Fitting a nanobody to a histidine triad protein

How does a binder grip a surface made mostly of loops, where greasy side chains lie among amides and a negative charge? It has to cover the hydrocarbon without leaving polar groups stranded away from water. This site on a histidine triad (HIT) protein poses that problem to a 120-residue nanobody.

Target sequence: MLDCIFCQIIQGQLPCARIYEDDRVLSFLDINPVARGHALVVPKRHYSTLFHIPPEDLEACIVAAKRVGAAVFKGVGASGLNVLQNNYRAAGQLIDHFHLHLIPRHAHDGFFTAWPGKPYPTGELDRILRKILPEV

Starting nanobody: QVQLVESGGGLVQAGGSLRLSCAASGFTSDNYFMNWFRRAPGKEREFVAAIYVASDALFYTDSVQGRFTISRDHAKNTVSLQMNSLRPEDTAVYYCAAFDLSGPKFKRYWGQGTRVTVSA

Backbone model:
Amino acid sequence: MLDCIFCQIIQGQLPCARIYEDDRVLSFLDINPVARGHALVVPKRHYSTLFHIPPEDLEACIVAAKRVGAAVFKGVGASGLNVLQNNYRAAGQLIDHFHLHLIPRHAHDGFFTAWPGKPYPTGELDRILRKILPEV
Amino acid sequence: QVQLVESGGGLVQAGGSLRLSCAASGFTSDNYFMNWFRRAPGKEREFVAAIYVASDALFYTDSVQGRFTISRDHAKNTVSLQMNSLRPEDTAVYYCAAFDLSGPKFKRYWGQGTRVTVSA
Repeated sequence: MLDCIFCQIIQGQLPCARIYEDDRVLSFLDINPVARGHALVVPKRHYSTLFHIPPEDLEACIVAAKRVGAAVFKGVGASGLNVLQNNYRAAGQLIDHFHLHLIPRHAHDGFFTAWPGKPYPTGELDRILRKILPEV
Repeated sequence: QVQLVESGGGLVQAGGSLRLSCAASGFTSDNYFMNWFRRAPGKEREFVAAIYVASDALFYTDSVQGRFTISRDHAKNTVSLQMNSLRPEDTAVYYCAAFDLSGPKFKRYWGQGTRVTVSA
């Protein structure tokens, strides 16, 4: 895709700080990191979201993320690691090419870690489950 | 509104040096690359070097690593490519390019190109 930043990196038309590469996957540092060592793992073929990537490329991406994530974790001396994948603008996807974020974490680093959960009203858990199950 | 103005091409003997310059204007952020690409006769345009403006991070293709240096003059907002130890295979039209990443799709801006000829 000519207007996809990640496709252009894969094709060598944009530079990157490469960490790992194989036949299906490229991994490199985010050029605008949220933390030191923030890395990306992308399939070499263009797929938009989790719902578009075929299983073999998805499997290659998560296995590469395990390898690169371990290297990033050790290399920057992280205390934690987020693996994050966003789908569509509502979830914060800005680049329309499937990618895993590997974000190193440290105690008190100021990133959101508390999820503002609350319980379902009575009956709502079961109602929501009944809507989801037929779509699986 | 983005404008790229190039200079510095010419003829040089193998082993010699040239310095290319590109003045850039019209950008509203620093989230962009300034790049040099080249196109040799009969070949496709290829990446040579880049600088990421926000951090001055530098990138080079393998064949020029250690011989070419990209740099930026912050005061003049110009990007230069110092080309040392030139070889006949470096003969090409060299293009200044700016790749703006500030939006969801990046935008490409190209200069007119400047010819570099390296004689044996």

Every structure and change in binding described here is computed, and none is measured. Numbering runs sequentially along each chain and follows no antibody scheme.

In the starting model, the nanobody's CDR1 and CDR2 loops and nearby framework gather around target Pro15, Ile31 and Asn32, while CDR3 reaches target Asp3, Ile5 and Leu14. Mutations are always in the nanobody, and each mutant is compared with its parent, the best design so far.

What happens with Tyr52Asn and Lys105His? Tyr52, in CDR2, lies against target Ile31 and hydrogen-bonds to target Asn32, while Lys105, in CDR3, forms a salt bridge with target Asp3.

Prediction: The mutant ranks far worse and cannot be placed reliably on the target. Asparagine offers less surface and histidine is mostly uncharged, so either could be responsible.

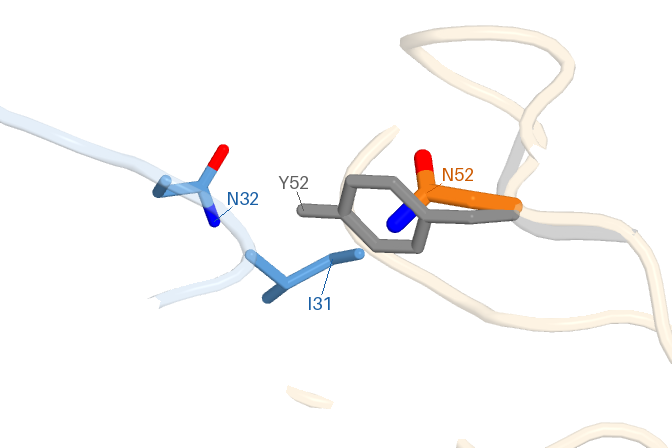
Tyr52Asn on the parent's pose near target Ile31 and Asn32, with the old side chain gray, the new one orange and target residues blue. Throughout, dashed lines are the polar contacts of just the one model drawn; the discussion ignores those that don't recur across predictions.

How do Phe33Ile and Lys105Ser fare? Phe33, in CDR1, rests against target Pro15, and Lys105 pairs with target Asp3.

Prediction: The modelled interface deteriorates sharply, leaving no dependable pose. Aromatic rings nestle well against proline, and serine cannot form a salt bridge, so both losses may count.

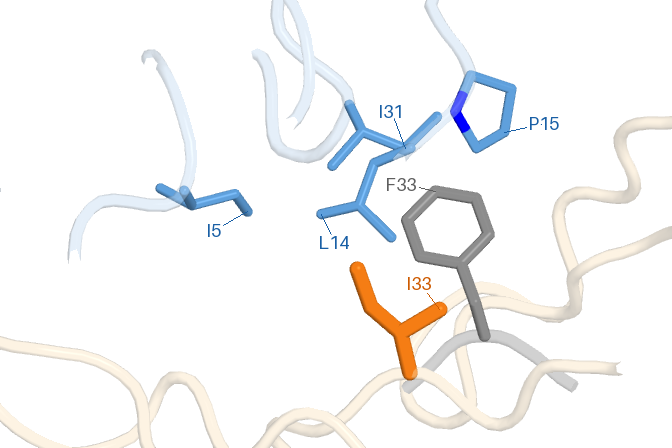
Phe33Ile near target Leu14, Pro15 and Ile31.

What about Asn31Glu with Tyr52Glu? Asn31, in CDR1, and Tyr52 both hydrogen-bond to target Asn32, and the tyrosine also covers target Ile31.

Prediction: This pair ranks far worse, with its position unresolved. Two negative charges are probably costly to bury beside a hydrophobic side chain.

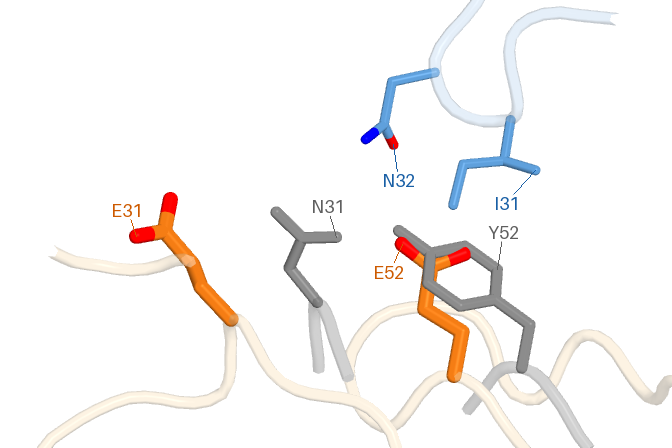
Asn31Glu and Tyr52Glu beside target Ile31 and Asn32.

What if Phe33Ile is paired with Pro104Gly? Phe33 meets target Pro15, whereas Pro104, in CDR3, only grazes target Leu94.

Prediction: The mutant ranks far worse and finds no convincing fit. Lys105 is intact this time, which casts suspicion on isoleucine at 33, although glycine may also loosen CDR3.

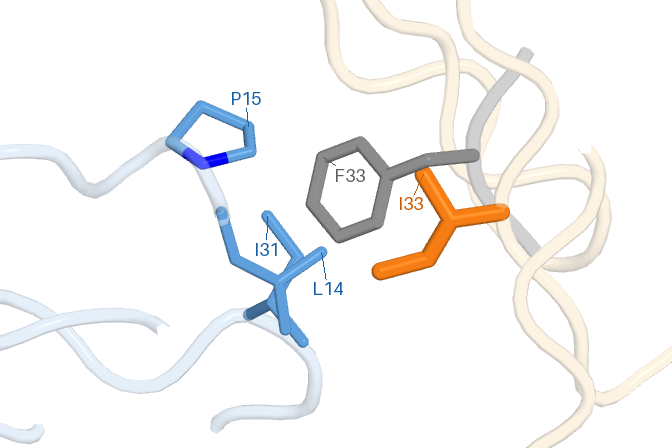
Phe33Ile with target Leu14, Pro15 and Ile31.

What follows from Phe99Tyr and Lys105Arg, both in CDR3? Phe99 touches target Leu14, and Lys105 balances the charge of target Asp3.

Prediction: The ranking is about the same, and the parent stays. Arg105 preserves the salt bridge, suggesting that either positive side chain serves. Tyr99 adds contact with target Gln8, but nanobody Arg108 loses its hydrogen bond to the backbone of target Leu2.

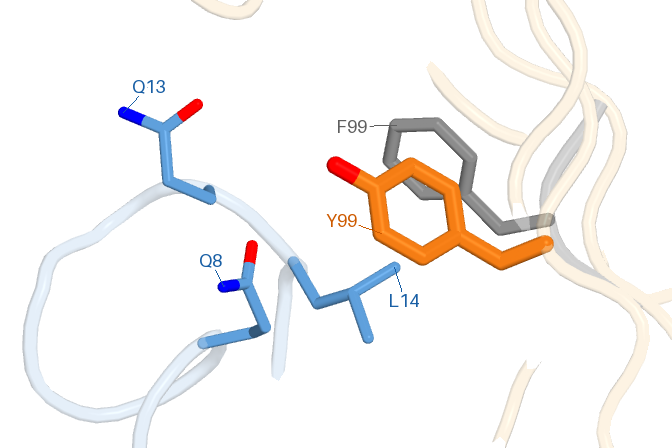
Phe99Tyr among target Gln8, Gln13 and Leu14.

How does CDR2 respond to Tyr52Val and Phe59Leu? Tyr52 covers target Ile31 and Asn32, while Phe59 spans target Pro15, Cys16 and Ile31.

Prediction: The modelled interface deteriorates greatly, and no trustworthy arrangement emerges. Both replacements are hydrophobic, so greasiness without the size and shape of the rings seems insufficient.

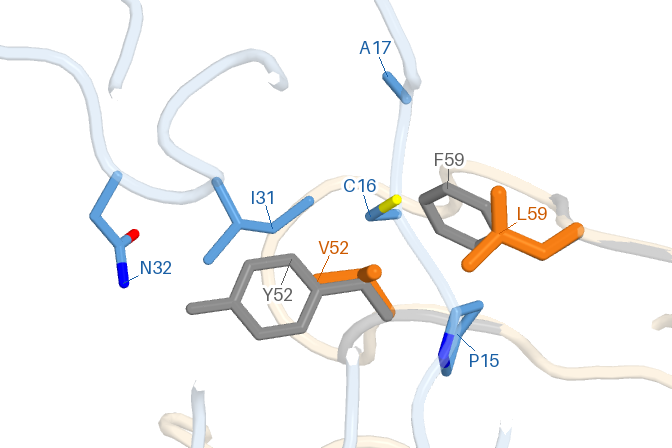
Tyr52Val and Phe59Leu on the parent's pose, near target Pro15, Cys16, Ile31 and Asn32.

What does Pro104Ser do alone? The proline makes only glancing contact with target Leu94.

Prediction: The ranking hardly moves, and the mutation is not kept. Serine brushes target Arg89 and Leu94, apparently exchanging one marginal contribution for another.

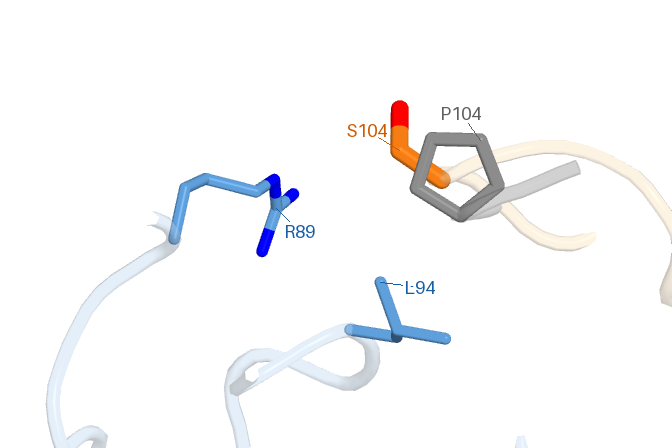
Pro104Ser beside target Arg89 and Leu94.

Where do Phe33Met and Tyr52His lead? The original rings meet target Pro15 and the target's Ile31–Asn32 pair, respectively.

Prediction: The mutant ranks about level with the parent, which is retained. Met33 still contacts target Pro15, and His52 keeps target Ile31 but lacks the bond to Asn32. That bond may be dispensable, though new CDR3 hydrogen bonds to target Asp3 and Gln8 could be compensating.

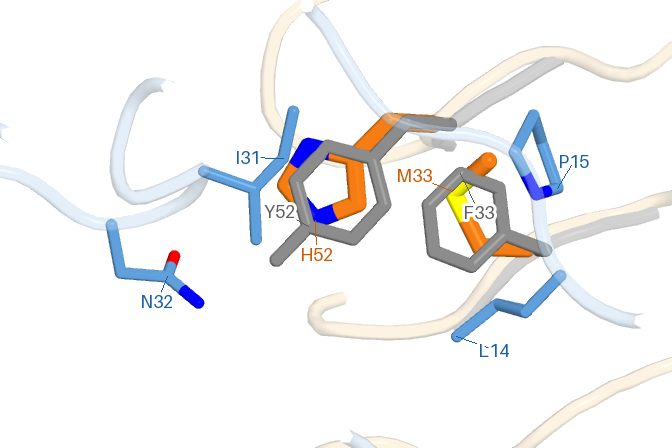
Phe33Met and Tyr52His with target Leu14, Pro15, Ile31 and Asn32.

What is the effect of Phe59Val by itself? The phenylalanine lies across target Pro15, Cys16 and Ile31.

Prediction: It ranks far worse, with no reliable placement. Here a single mutation is responsible, probably because valine is too short to bridge these two stretches of target chain.

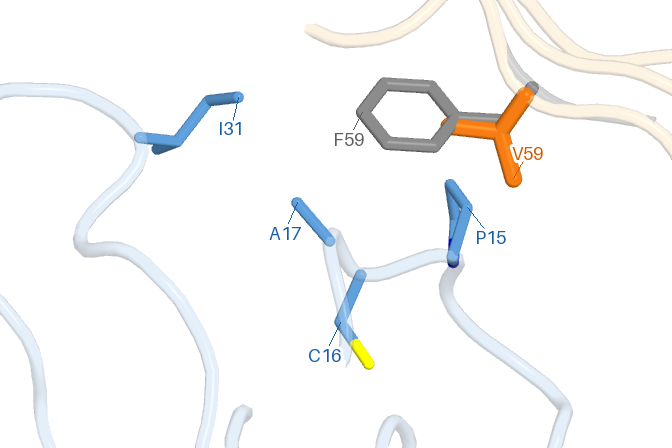
Phe59Val on the parent's pose, near target Pro15, Cys16 and Ile31.

What comes of Pro104Tyr with Phe106Ala in CDR3? Pro104 skims target Leu94, while Phe106 contacts target Asp3, Cys4, Ile5, Gln8 and Leu14.

Prediction: The modelled interface improves, and this mutant becomes the parent. Tyr104 lies against target Leu94 and Ile95. Ala106 still touches target Ile5, and its backbone hydrogen-bonds to that of target Asp3. Covering another hydrophobic patch plausibly outweighs the lost ring, but the two mutations cannot be credited separately.

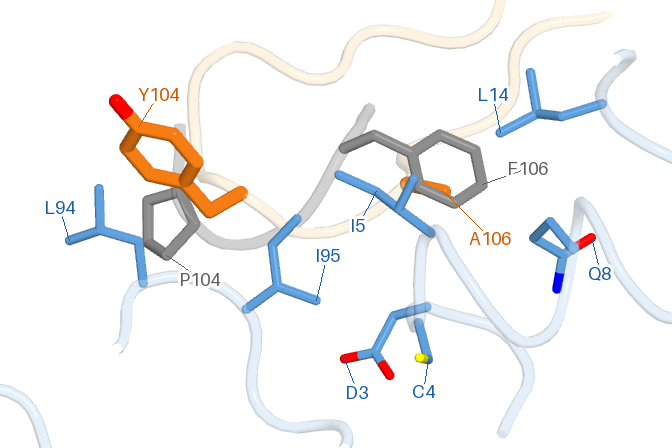
Pro104Tyr and Phe106Ala with target Asp3, Ile5, Leu94 and Ile95.

How do Tyr104Gly and Ala106Phe compare? Tyr104 covers target Leu94 and Ile95, and Ala106 adjoins target Asp3 and Ile5.

Prediction: The mutant ranks worse and is dropped. Phe106 regains target Gln8 and Leu14 and keeps the backbone bond, but Gly104 scarcely reaches the target. A ring therefore seems more useful at 104 than at 106.

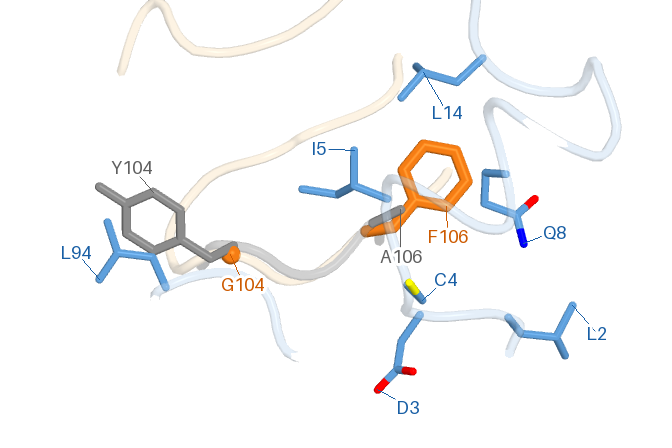
Tyr104Gly and Ala106Phe with target Asp3, Ile5, Gln8, Leu14 and Leu94.

What results from Phe33Tyr and Leu101Val? In this parent, Phe33 touches target Leu14 and Pro15, and Leu101, in CDR3, meets target Ile5.

Prediction: The mutant ranks better, and both mutations are carried forward. Each new side chain keeps the same partners, so the contacts do not explain the gain.

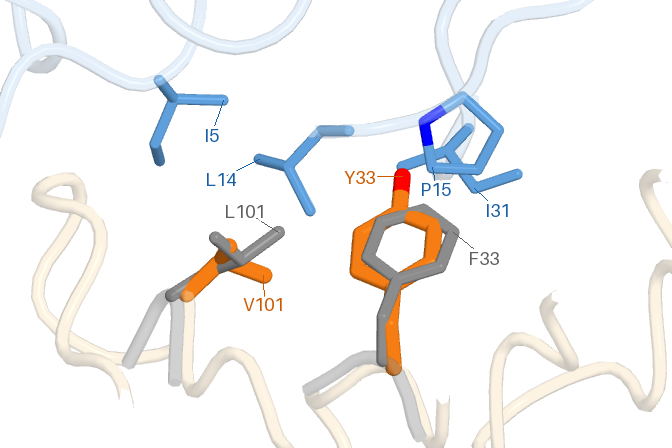
Phe33Tyr and Leu101Val near target Ile5, Leu14 and Pro15.

How does the site take Asn35Trp? Asn35, in CDR1, sits just within reach of target Pro15.

Prediction: The modelled interface deteriorates severely. Trp35 contacts target Gln13 and Leu14, but the nanobody's framework Phe37 loses its hold on that glutamine. The bulky indole may disturb the surrounding fit.

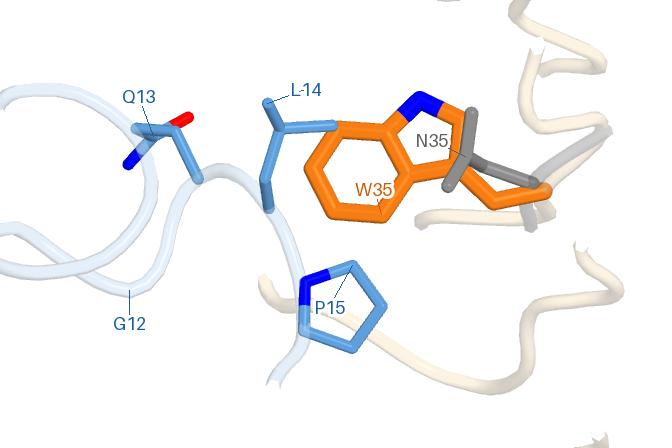
Asn35Trp beside target Gln13, Leu14 and Pro15.

What do Phe59Arg and Phe99Leu bring? Phe59 bridges target Pro15, Cys16 and Ile31, and Phe99 now touches target Gln13 and Leu14.

Prediction: The pair ranks far worse and yields no credible pose. A charge against the largely nonpolar patch is the likelier cause, given the earlier sensitivity of position 59, though Leu99 may contribute.

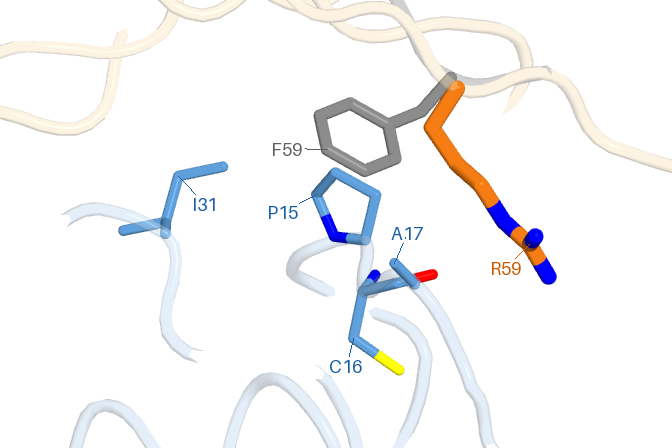
Phe59Arg on the parent's pose, near target Pro15, Cys16 and Ile31.

What about Tyr33Val with Phe59Tyr? Both existing rings meet target Pro15, with Tyr33 also on target Leu14 and Phe59 on target Cys16 and Ile31.

Prediction: The modelled interface deteriorates greatly, and its geometry is uncertain. Valine branches close to the backbone, like isoleucine, and may fit poorly at 33. The added hydroxyl at 59 could also lack a partner.

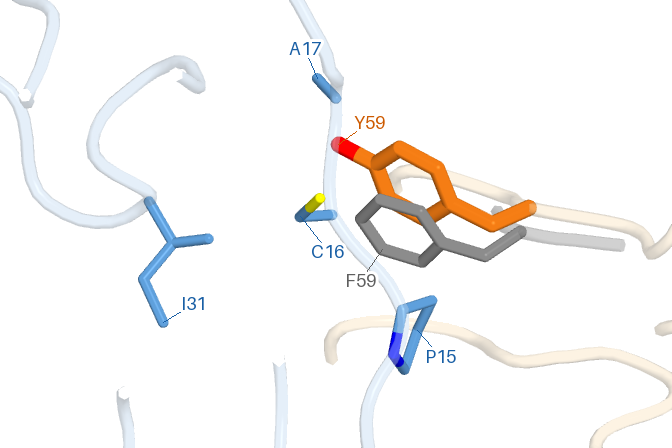
Phe59Tyr near target Pro15, Cys16 and Ile31.

How does Phe99Val fare alone? The ring it replaces rests against target Gln13 and Leu14.

Prediction: It ranks better and becomes the parent. Val99 keeps target Leu14, while nanobody Arg108 gains a hydrogen bond to the backbone of target Gln13. The smaller side chain may make room for that bond.

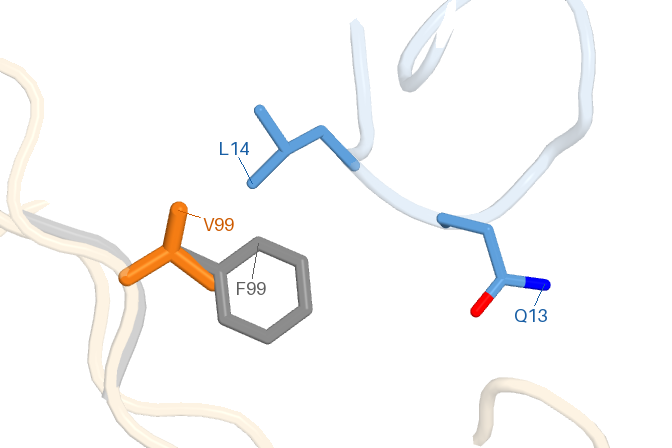
Phe99Val beside target Gln13 and Leu14.

What happens with Tyr33Ile and Lys105Pro? Tyr33 covers target Leu14 and Pro15, and Lys105 holds the salt bridge to target Asp3.

Prediction: The mutant ranks far worse, without a well-defined complex. Isoleucine at 33 is again suspect, but proline also removes the charge and may distort CDR3.

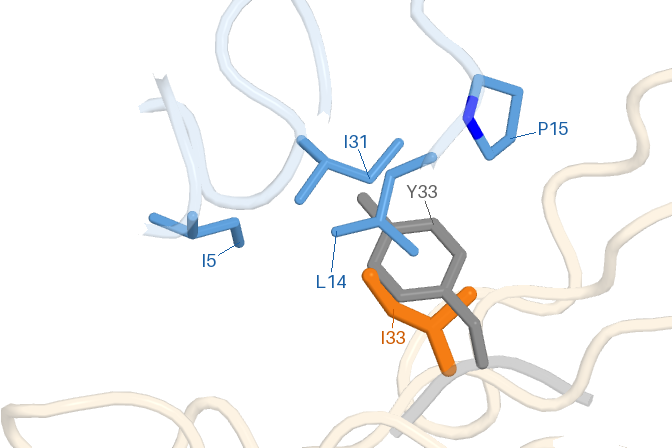
Tyr33Ile near target Leu14, Pro15 and Ile31.

Where do Tyr33Asn and Phe59Trp lead? Tyr33 contacts target Leu14 and Pro15, while Phe59 spans target Pro15, Cys16 and Ile31.

Prediction: The modelled interface deteriorates sharply, and no placement is secure. Asparagine may cover too little hydrocarbon, tryptophan may be too large, or both.

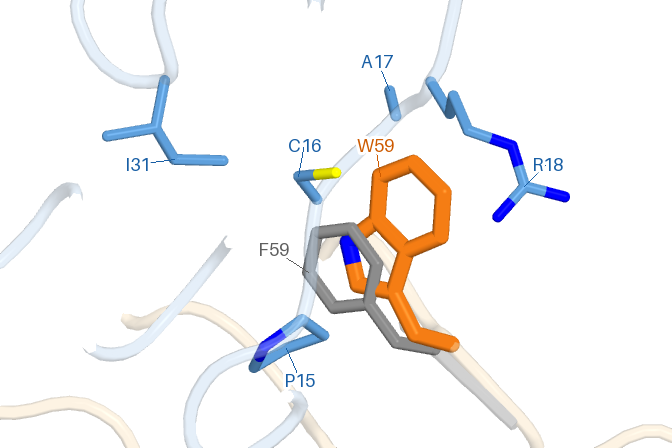
Phe59Trp on the parent's pose, near target Pro15, Cys16, Ala17 and Ile31.

The best design overall carries Phe33Tyr, Phe99Val, Leu101Val, Pro104Tyr and Phe106Ala. It ranks far better than the start, and its interface is predicted with confidence.

Final nanobody: QVQLVESGGGLVQAGGSLRLSCAASGFTSDNYYMNWFRRAPGKEREFVAAIYVASDALFYTDSVQGRFTISRDHAKNTVSLQMNSLRPEDTAVYYCAAVDVSGYKAKRYWGQGTRVTVSA

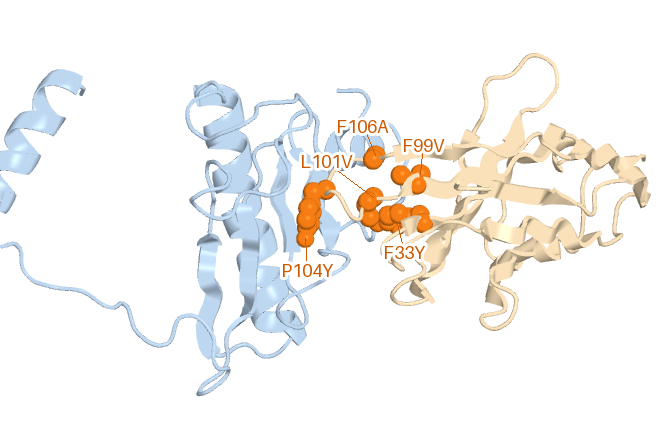
The final complex, with the target pale blue, the nanobody pale orange and the mutated side chains as orange spheres.

The predictions favor a binder that surrounds target Pro15 and Ile31 with broad side chains: Tyr33, Tyr52 and especially Phe59, supported by framework Phe47. Methionine at 33 and histidine at 52 are tolerated together. Every mutant that replaces Phe59 ranks far worse, though only valine is tested alone.

In CDR3, they favor Tyr104 over target Leu94 and Ile95, combined with compact Val99, Val101 and Ala106 against target Leu14 and Ile5. Polar partners complete the fit, with a positive side chain at 105 facing target Asp3, and Arg108 hydrogen-bonding to target Gln8 and the backbone of target Gln13.

They argue against tryptophan at 35 and, on the weaker evidence of paired mutations, against isoleucine, valine or asparagine at 33, small or acidic residues at 52, and loss of the charge at 105.